# A nanobody against a bacterial translation initiation factor

A tryptophan, with its broad aromatic ring, marks one edge of this site on a translation initiation factor from a Marinimicrobia bacterium. Around it lie polar and charged strand residues, with loops and helices beyond. All structures and binding outcomes here come from computational prediction, not measurement.

Target: MIGNKSKVVFSTNPNYQEKGEGRVGTLENEQQQLRVWRKRLGGGRIVTLIKGFIGADEDLQSLGKLLKSSCSAGGTVKNGEVLIQGDHRDKIVNLLNDKGYKAKASGG

Starting nanobody: EVQLVESGGGLVQAGGSLRLFCAASGFILRNDHVAWLRQAPGKRREWVALIGDDGKTFYADSVKDRFTISRDNAKNTVSLQMNSLKPEDTAIYFCARNDADGNTLWGQGTQVTVSS

This is the structural model for those sequences.
């Protein structure tokens, strides 16, 4: 297990500002290589995991909020990944590609 | 077992240069998405440079034109050339890679200290 300071999230920019600042730490969508996993949990439950984001923590949180809203589902952002409750893998891949990300489905 | 190991850190005077290396063992870096990040004391970790699986490079504005990321597939390494170093570049520098499945592997970090 990696310690707390070795989180996989590339958190670089605490400033979310539209005035020419706040973008330093986040790759543009077309530069992100996202992988969207279907992960089976115990009891037959499924979650969808979005991996590979490189950017500020605030931008990953914003992506997580968008995905939760788009899927009408709960979820969380931690360890550099977005978790969405339920089986939304193919929907999320399509949404991310429509937004310019290079997203691919993974997992079974 | 797979590892990333950083090297090349040290103490350098402002205006000087260092070259960091990120070496992979147990796997091939050639097609991996590799980033350098840094964390100064009391600050959030921030990314500084990225080389994609297609070889394209990207830099944070704070290091642009001073740092150069490159890949050496024959040596299975990614390096970061850091020129015109400033005291604000003082940090622990980490390499991280995303494989084709989105899994991230981190190195242990190497200290860079820039004195005036």
């Amino acid at each position: 297990m990696i310690g707390n300071k070795s989180k996989v999230v590339f958190s670089t920019n605490p400033n979310y500002q539209e005035k020419g600042e706040g973008r330093v730490g986040t790759l543009e969508n077309e530069q992100q290589q996202l992988r969207v996993w279907r992960k089976r949990l115990g009891g037959g439950r499924i979650v969808t995991l979005i991996k590979g984001f490189i950017g500020a923590d605030e931008d990953l949180q914003s992506l997580g909020k968008l995905l939760k809203s788009s899927c009408s589902a709960g979820g969380t952002v931690k360890n550099g990944e977005v978790l969405i409750q339920g089986d939304h893998r193919d929907k999320i891949v399509n949404l991310l590609n429509d937004k310019g990300y290079k997203a691919k489905a993974s997992g079974g | 077992e797979v590892q990333l190991v950083e090297s090349g850190g040290g103490l350098v005077q402002a205006g000087g240069s260092l070259r960091l290396f990120c070496a992979a063992s147990g796997f091939i870096l050639r097609n991996d998405h590799v980033a350098w990040l840094r964390q100064a004391p009391g600050k959030r970790r921030e990314w500084v440079a990225l080389i994609g699986d297609d070889g394209k490079t990207f830099y944070a504005d704070s290091v642009k034109d001073r740092f150069t990321i490159s890949r050496d597939n024959a040596k299975n390494t990614v390096s970061l050339q850091m020129n015109s170093l400033k005291p604000e570049d003082t940090a622990i520098y980490f390499c991280a890679r995303n494989d084709a499945d989105g899994n991230t592997l981190w190195g242990q970090g190497t200290q860079v200290t820039v004195s005036s």

Residues are numbered sequentially along each chain, without an antibody scheme. Each round modifies the best design so far, called the reference.

## The CDR2 and CDR3 loops

Let's talk about round 1: L50F, D54T and G102Y. Together they hurt predicted binding. In the starting design, binder Leu50 rests against target Leu27, while Asp54 and Gly102 only graze the target. The variant has no reliable pose, so crowding by the two new rings is only a guess.

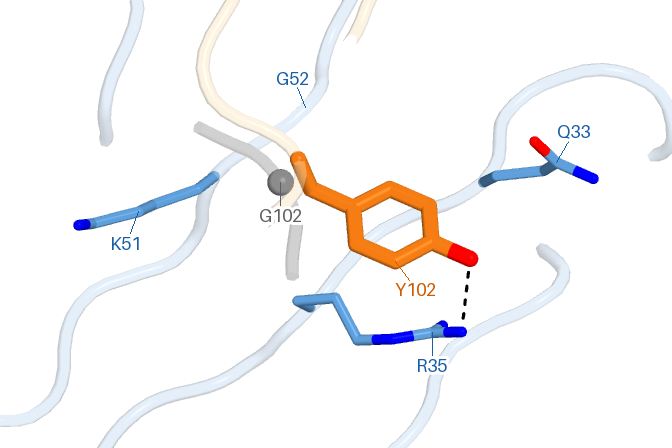
G102Y near target Gln33, Arg35, Lys51 and Gly52, with the old side chain gray, the new one orange and the target blue. Only one of the repeated predictions is pictured each time, with dashes for its possible hydrogen bonds; some don't hold up in repeat predictions, and the text doesn't count them.

Round 2 examines D53S, A96L and N103Q, and predicted binding is diminished. Binder Asp53 and Asn103 hydrogen-bond to target Gln33 and Lys51 respectively, while Ala96 has no lasting contact. Serine is shorter and glutamine longer, which could upset both bonds, but the modelled placement is too uncertain to tell.

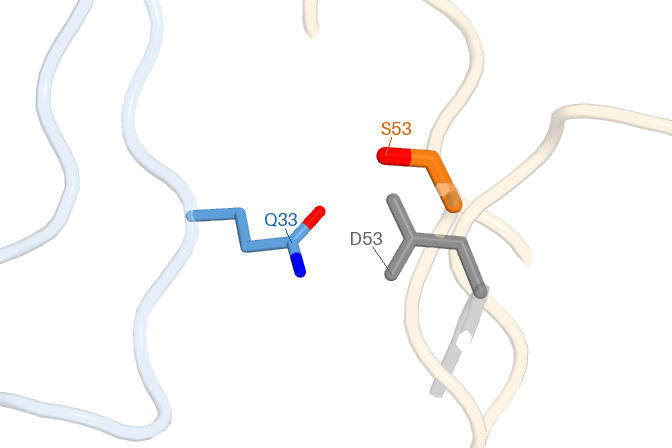
D53S beside target Gln33.

Following G52D, T57I and N98V in round 3, predicted affinity increases greatly. Binder Asn98 had hydrogen-bonded to the backbone of target Gly52; valine instead packs against Gln33, Gly52 and Ile54, plausibly suiting the greasy isoleucine. The new Asp52 forms a salt bridge with target Lys102, while position 57 stays out of contact.

The pose also shifts, bringing binder Trp47 against target Gln31 and letting Asp53 pack against Gln33 and pair with Lys102. No single replacement can take the credit, and all three enter the reference.

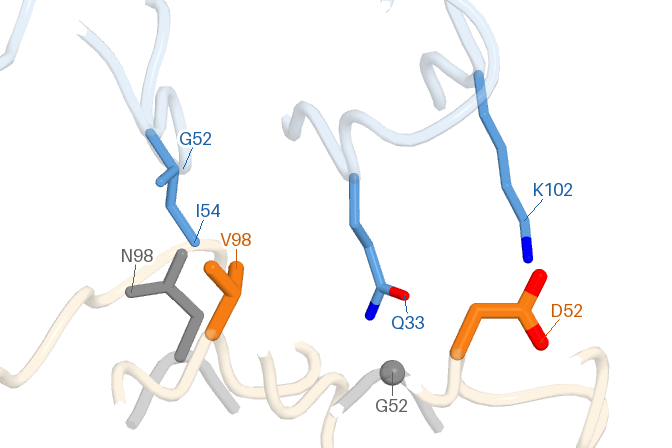
N98V and G52D with target Gln33, Gly52, Ile54 and Lys102.

A note on round 4, with D53P, F58L and A100E: predicted binding goes up. Proline gives up binder Asp53's packing against target Gln33 and its salt bridges to Arg35 and Lys102. Leu58 keeps the contact with target Gln31 but not Glu30, and Glu100 retains alanine's backbone hydrogen bond to Arg35.

These local changes hardly explain a gain, but the pose moves again. Binder Arg44 leaves target Val24 for Ala56 and a salt bridge with Asp59, and Arg45 trades a backbone bond to Gly25 for a salt bridge with Asp57. The new charge pairs may outweigh the losses, which include binder His33's bond to the Gln31 backbone. This design becomes the reference.

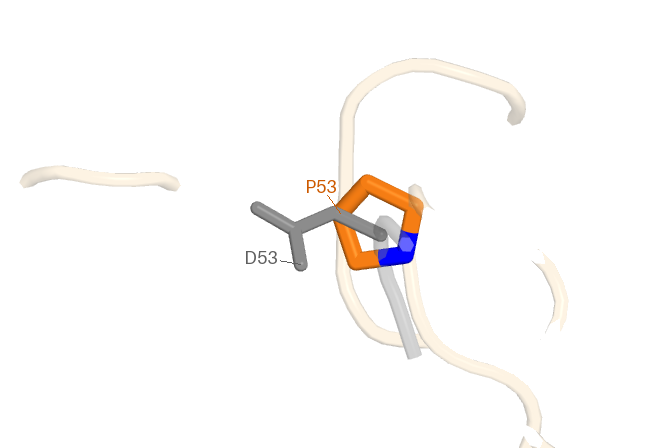
D53P, with the old binder laid onto the new pose and no target residue close enough to draw.

## The hydrophobic contacts and the strand edge

Round 5's mutant carries L50I, V98P and N103F; predicted binding is sharply diminished, with no dependable pose. In the reference, binder Leu50 and Val98 cover target Leu27 and Ile54, and Asn103 bonds to Lys51. Phenylalanine cannot accept that hydrogen bond and proline constrains the backbone, so several causes are plausible.

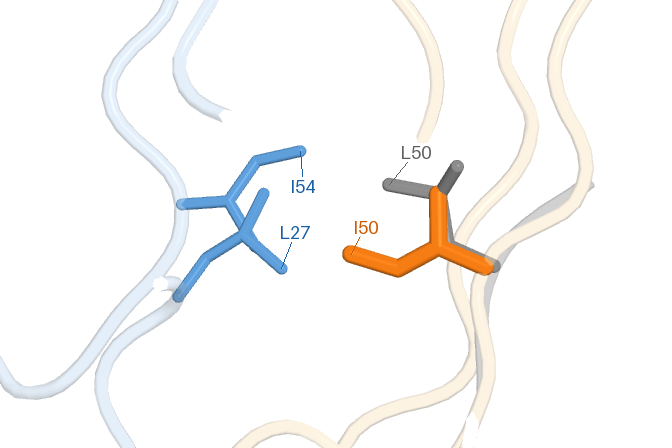
L50I near target Leu27 and Ile54, with the variant laid onto the earlier pose.

Round 6 tests E100D, D101N and G102N. The predicted verdict is a large loss. The reference uses the backbone of these three binder residues to hydrogen-bond with target Arg35, Trp37 and Gly52 respectively. The variant finds no convincing placement, suggesting that this stretch depends on a precise shape.

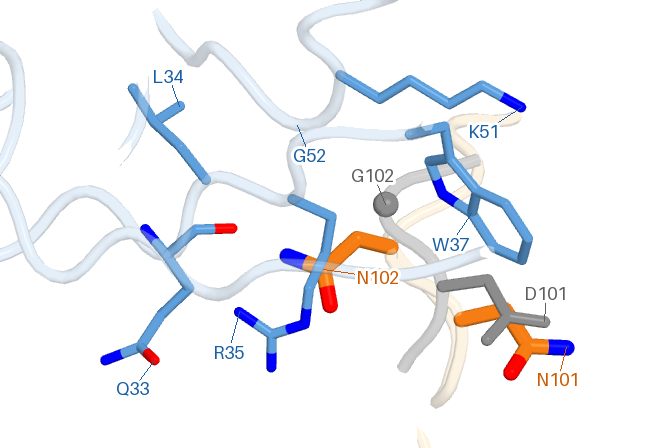
G102N and D101N near target Arg35, Trp37 and Gly52, with the variant laid onto the earlier pose.

Consider L58R in round 7, which hurts predicted binding. Binder leucine and arginine both lie against target Gln31, so the contacts do not explain the drop. A flexible, charged side chain may simply fit less well than a compact, nonpolar one.

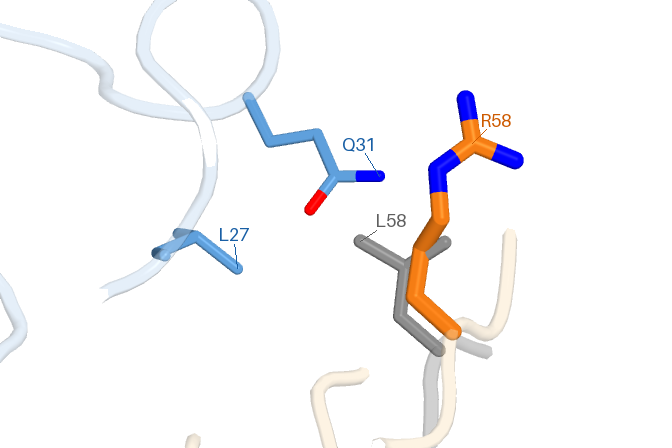
L58R beside target Leu27 and Gln31.

Round 8 examines E100D, D101S and G102A, and predicted binding is greatly diminished. The binder stretch that bonds to target Arg35, Trp37 and Gly52 is altered again, and no trustworthy pose emerges. Even small side chains can apparently disturb it, though the three effects cannot be separated.

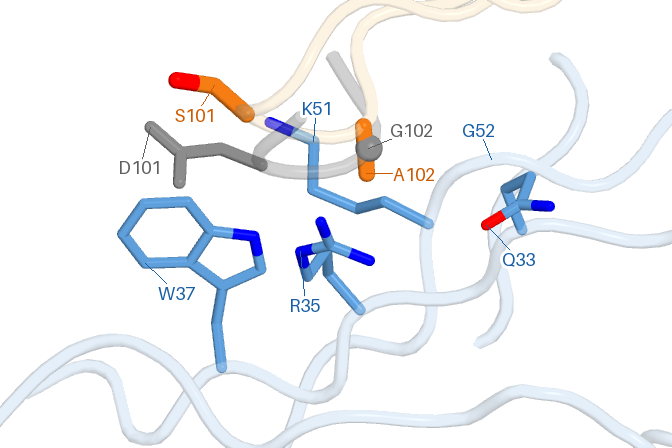
G102A and D101S near target Arg35, Trp37 and Gly52.

After L50R, L58P and N103L in round 9, predicted affinity falls steeply and the pose becomes uncertain. The replacements put charge where the binder meets target Leu27, a rigid proline at the Gln31 contact, and a nonpolar group opposite Lys51. Any of these could be costly.

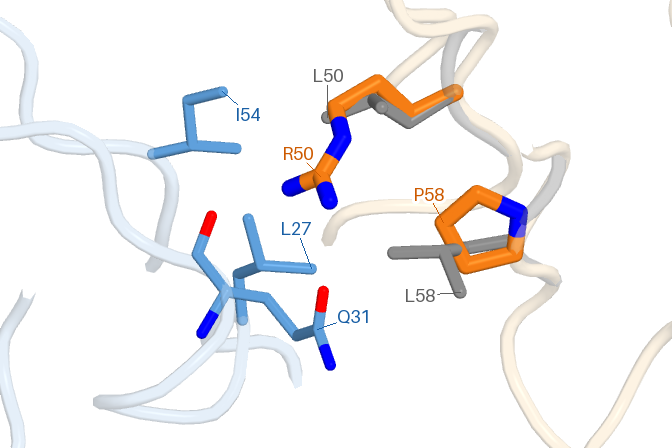
L50R and L58P near target Leu27, Gln31 and Ile54, with the variant laid onto the earlier pose.

In round 10, with G102S alone, predicted binding goes far down. Binder Gly102 makes a backbone-to-backbone hydrogen bond with target Gly52, whereas the serine variant cannot be placed reliably. The loop probably needs glycine's small size or unusual backbone freedom. That could also account for rounds 6 and 8.

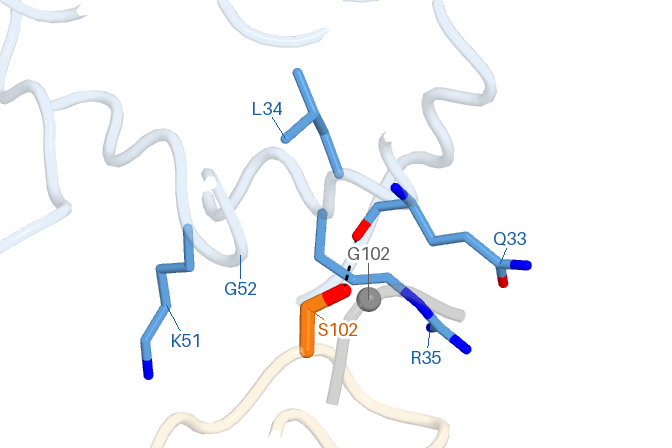
G102S among target Gln33, Arg35, Lys51 and Gly52.

Round 11's mutant combines E100N, D101H and N103R; predicted binding is much weakened, and no clear pose results. Binder Gly102 is intact, so its neighbors evidently matter too. Two acids disappear near target Arg35 and Trp37, and arginine replaces the hydrogen-bond partner of Lys51, possibly causing repulsion on this basic surface.

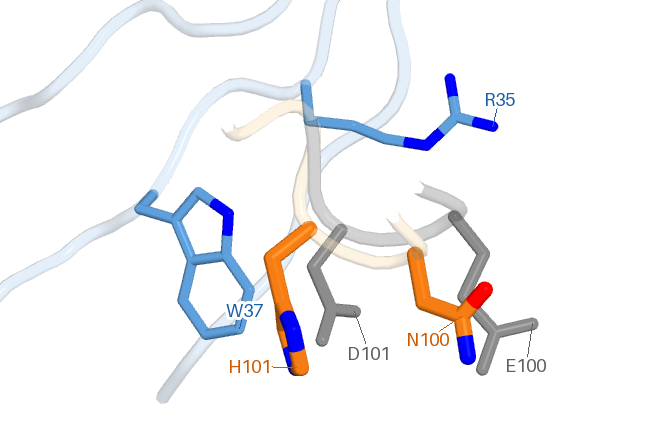
E100N and D101H near target Arg35 and Trp37, with the variant laid onto the earlier pose.

## CDR1 and the neighboring CDR3

Round 12 tests H33R, and the predicted verdict is a gain. Binder His33 packs only against target Gln33. Arginine keeps that contact, adds packing against Ile54 and hydrogen-bonds to the Gln31 backbone. Its long stem and hydrogen-donating tip seem well suited to spanning this mixed surface, and it joins the reference.

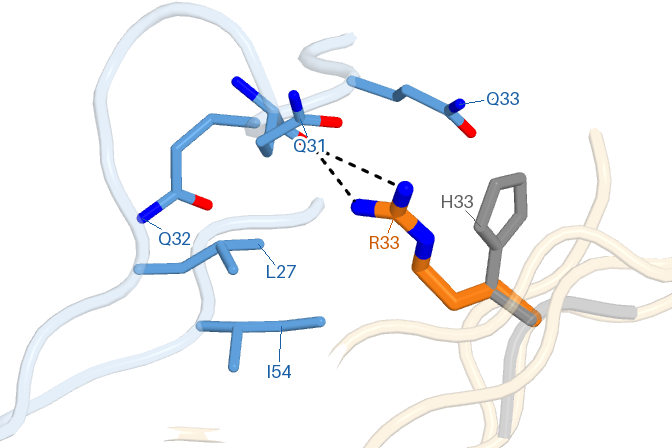
H33R with target Gln31, Gln33 and Ile54.

Let's turn to R33Q, L58F and N103I in round 13, which badly hurt predicted binding. Glutamine has less reach than binder Arg33, phenylalanine restores bulk beside target Gln31, and isoleucine cannot hydrogen-bond to Lys51 through its side chain. Without a credible pose, the cause remains open.

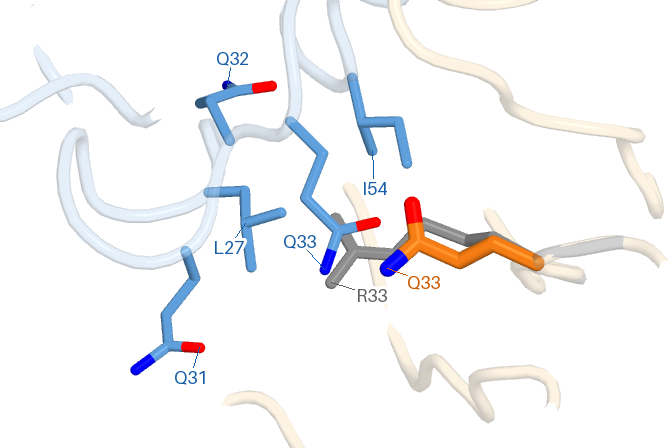
R33Q near target Gln31, Gln33 and Ile54, with the variant laid onto the earlier pose.

Round 14 examines D101P, and predicted binding is essentially unaffected. Like binder Asp101, proline packs against target Trp37 and makes a backbone hydrogen bond to it, while Glu100 gains a salt bridge with Arg35. The charge at position 101 therefore looks dispensable. With no clear advantage, the reference keeps aspartate.

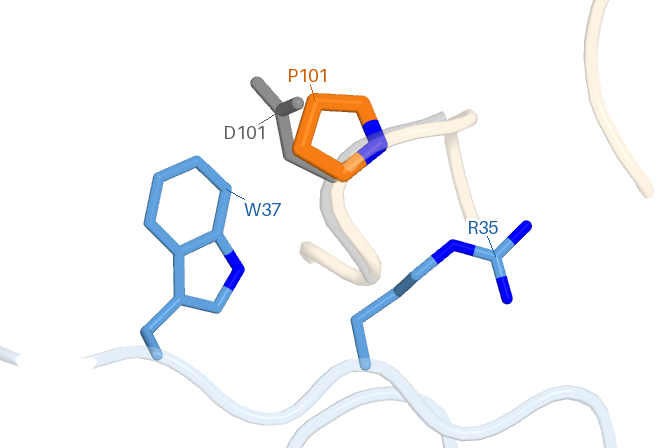
D101P beside target Arg35 and Trp37.

Following R33N, G102F and N103M in round 15, predicted affinity decreases sharply, leaving no well-defined pose. The replacements shorten the binder's reach toward target Gln31, put a ring at the Gly52 backbone contact and remove the amide that bonds to Lys51. Given round 10, losing glycine may be enough.

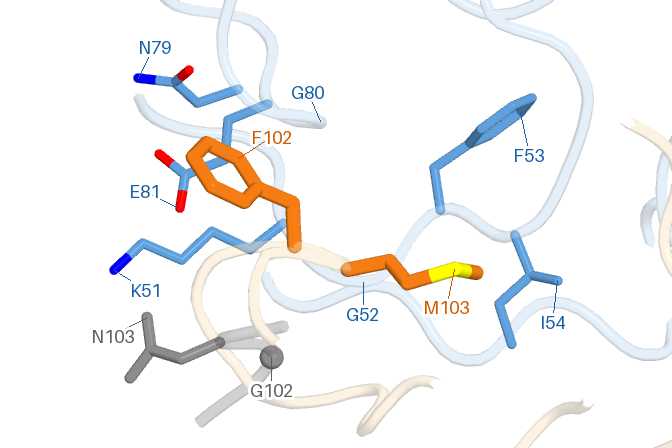
G102F and N103M near target Lys51, Gly52 and Ile54, with the variant laid onto the earlier pose.

With V98F, E100W and G102H in round 16, predicted binding goes down heavily. Binder Phe98 keeps valine's contact with target Ile54 and adds Gly52, while Trp100 lies against Arg35 and Lys104. However, the backbone bonds from positions 100 and 102 vanish, and Asp101 loses Trp37 entirely. The added aromatic packing apparently cannot make up for them.

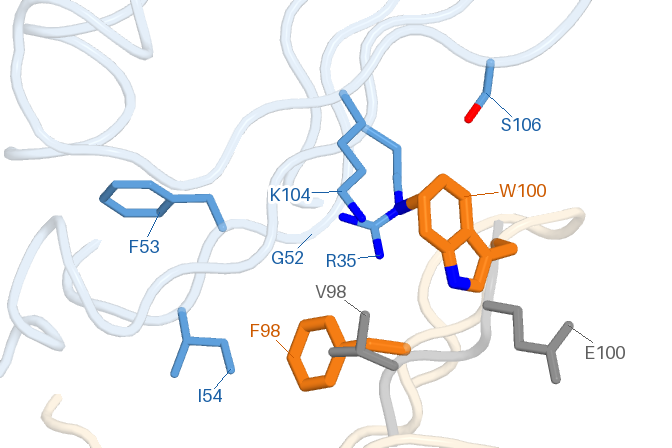
E100W and V98F with target Arg35, Gly52, Ile54 and Lys104.

## The whole interface

The best design is the round 12 reference, carrying H33R, G52D, D53P, T57I, F58L, N98V and A100E. Its modelled interface is confident, and it is predicted to bind far better than the starting nanobody.

Final nanobody: EVQLVESGGGLVQAGGSLRLFCAASGFILRNDRVAWLRQAPGKRREWVALIDPDGKILYADSVKDRFTISRDNAKNTVSLQMNSLKPEDTAIYFCARVDEDGNTLWGQGTQVTVSS

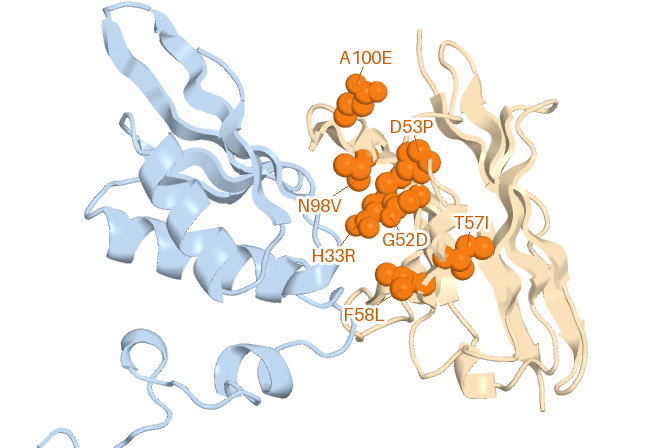
The final complex, with the target pale blue, the binder pale orange and side chains that differ from the start as orange spheres.

The predictions favor a CDR3 whose backbone at positions 100 to 102 bonds to target Arg35, Trp37 and Gly52. Position 102 calls for glycine, while 101 accepts aspartate or proline. They also favor a long hydrogen-bond donor, arginine, at binder position 33, and leucine over arginine at 58, against target Gln31.

Other features are supported less directly. Binder Leu50 and Val98 give target Leu27 and Ile54 modest nonpolar partners, and Asn103 accepts a hydrogen bond from Lys51. In the binder's framework, Trp47 covers the target loop from Gly25 to Leu27, while Arg44 and Arg45 meet the acidic helix at Asp57, Glu58 and Asp59.

The predictions argue most clearly against any side chain at binder position 102, and against trading CDR3's backbone bonds for bulk. Replacing Leu50 or Asn103 also looks risky, although neither is ever changed alone.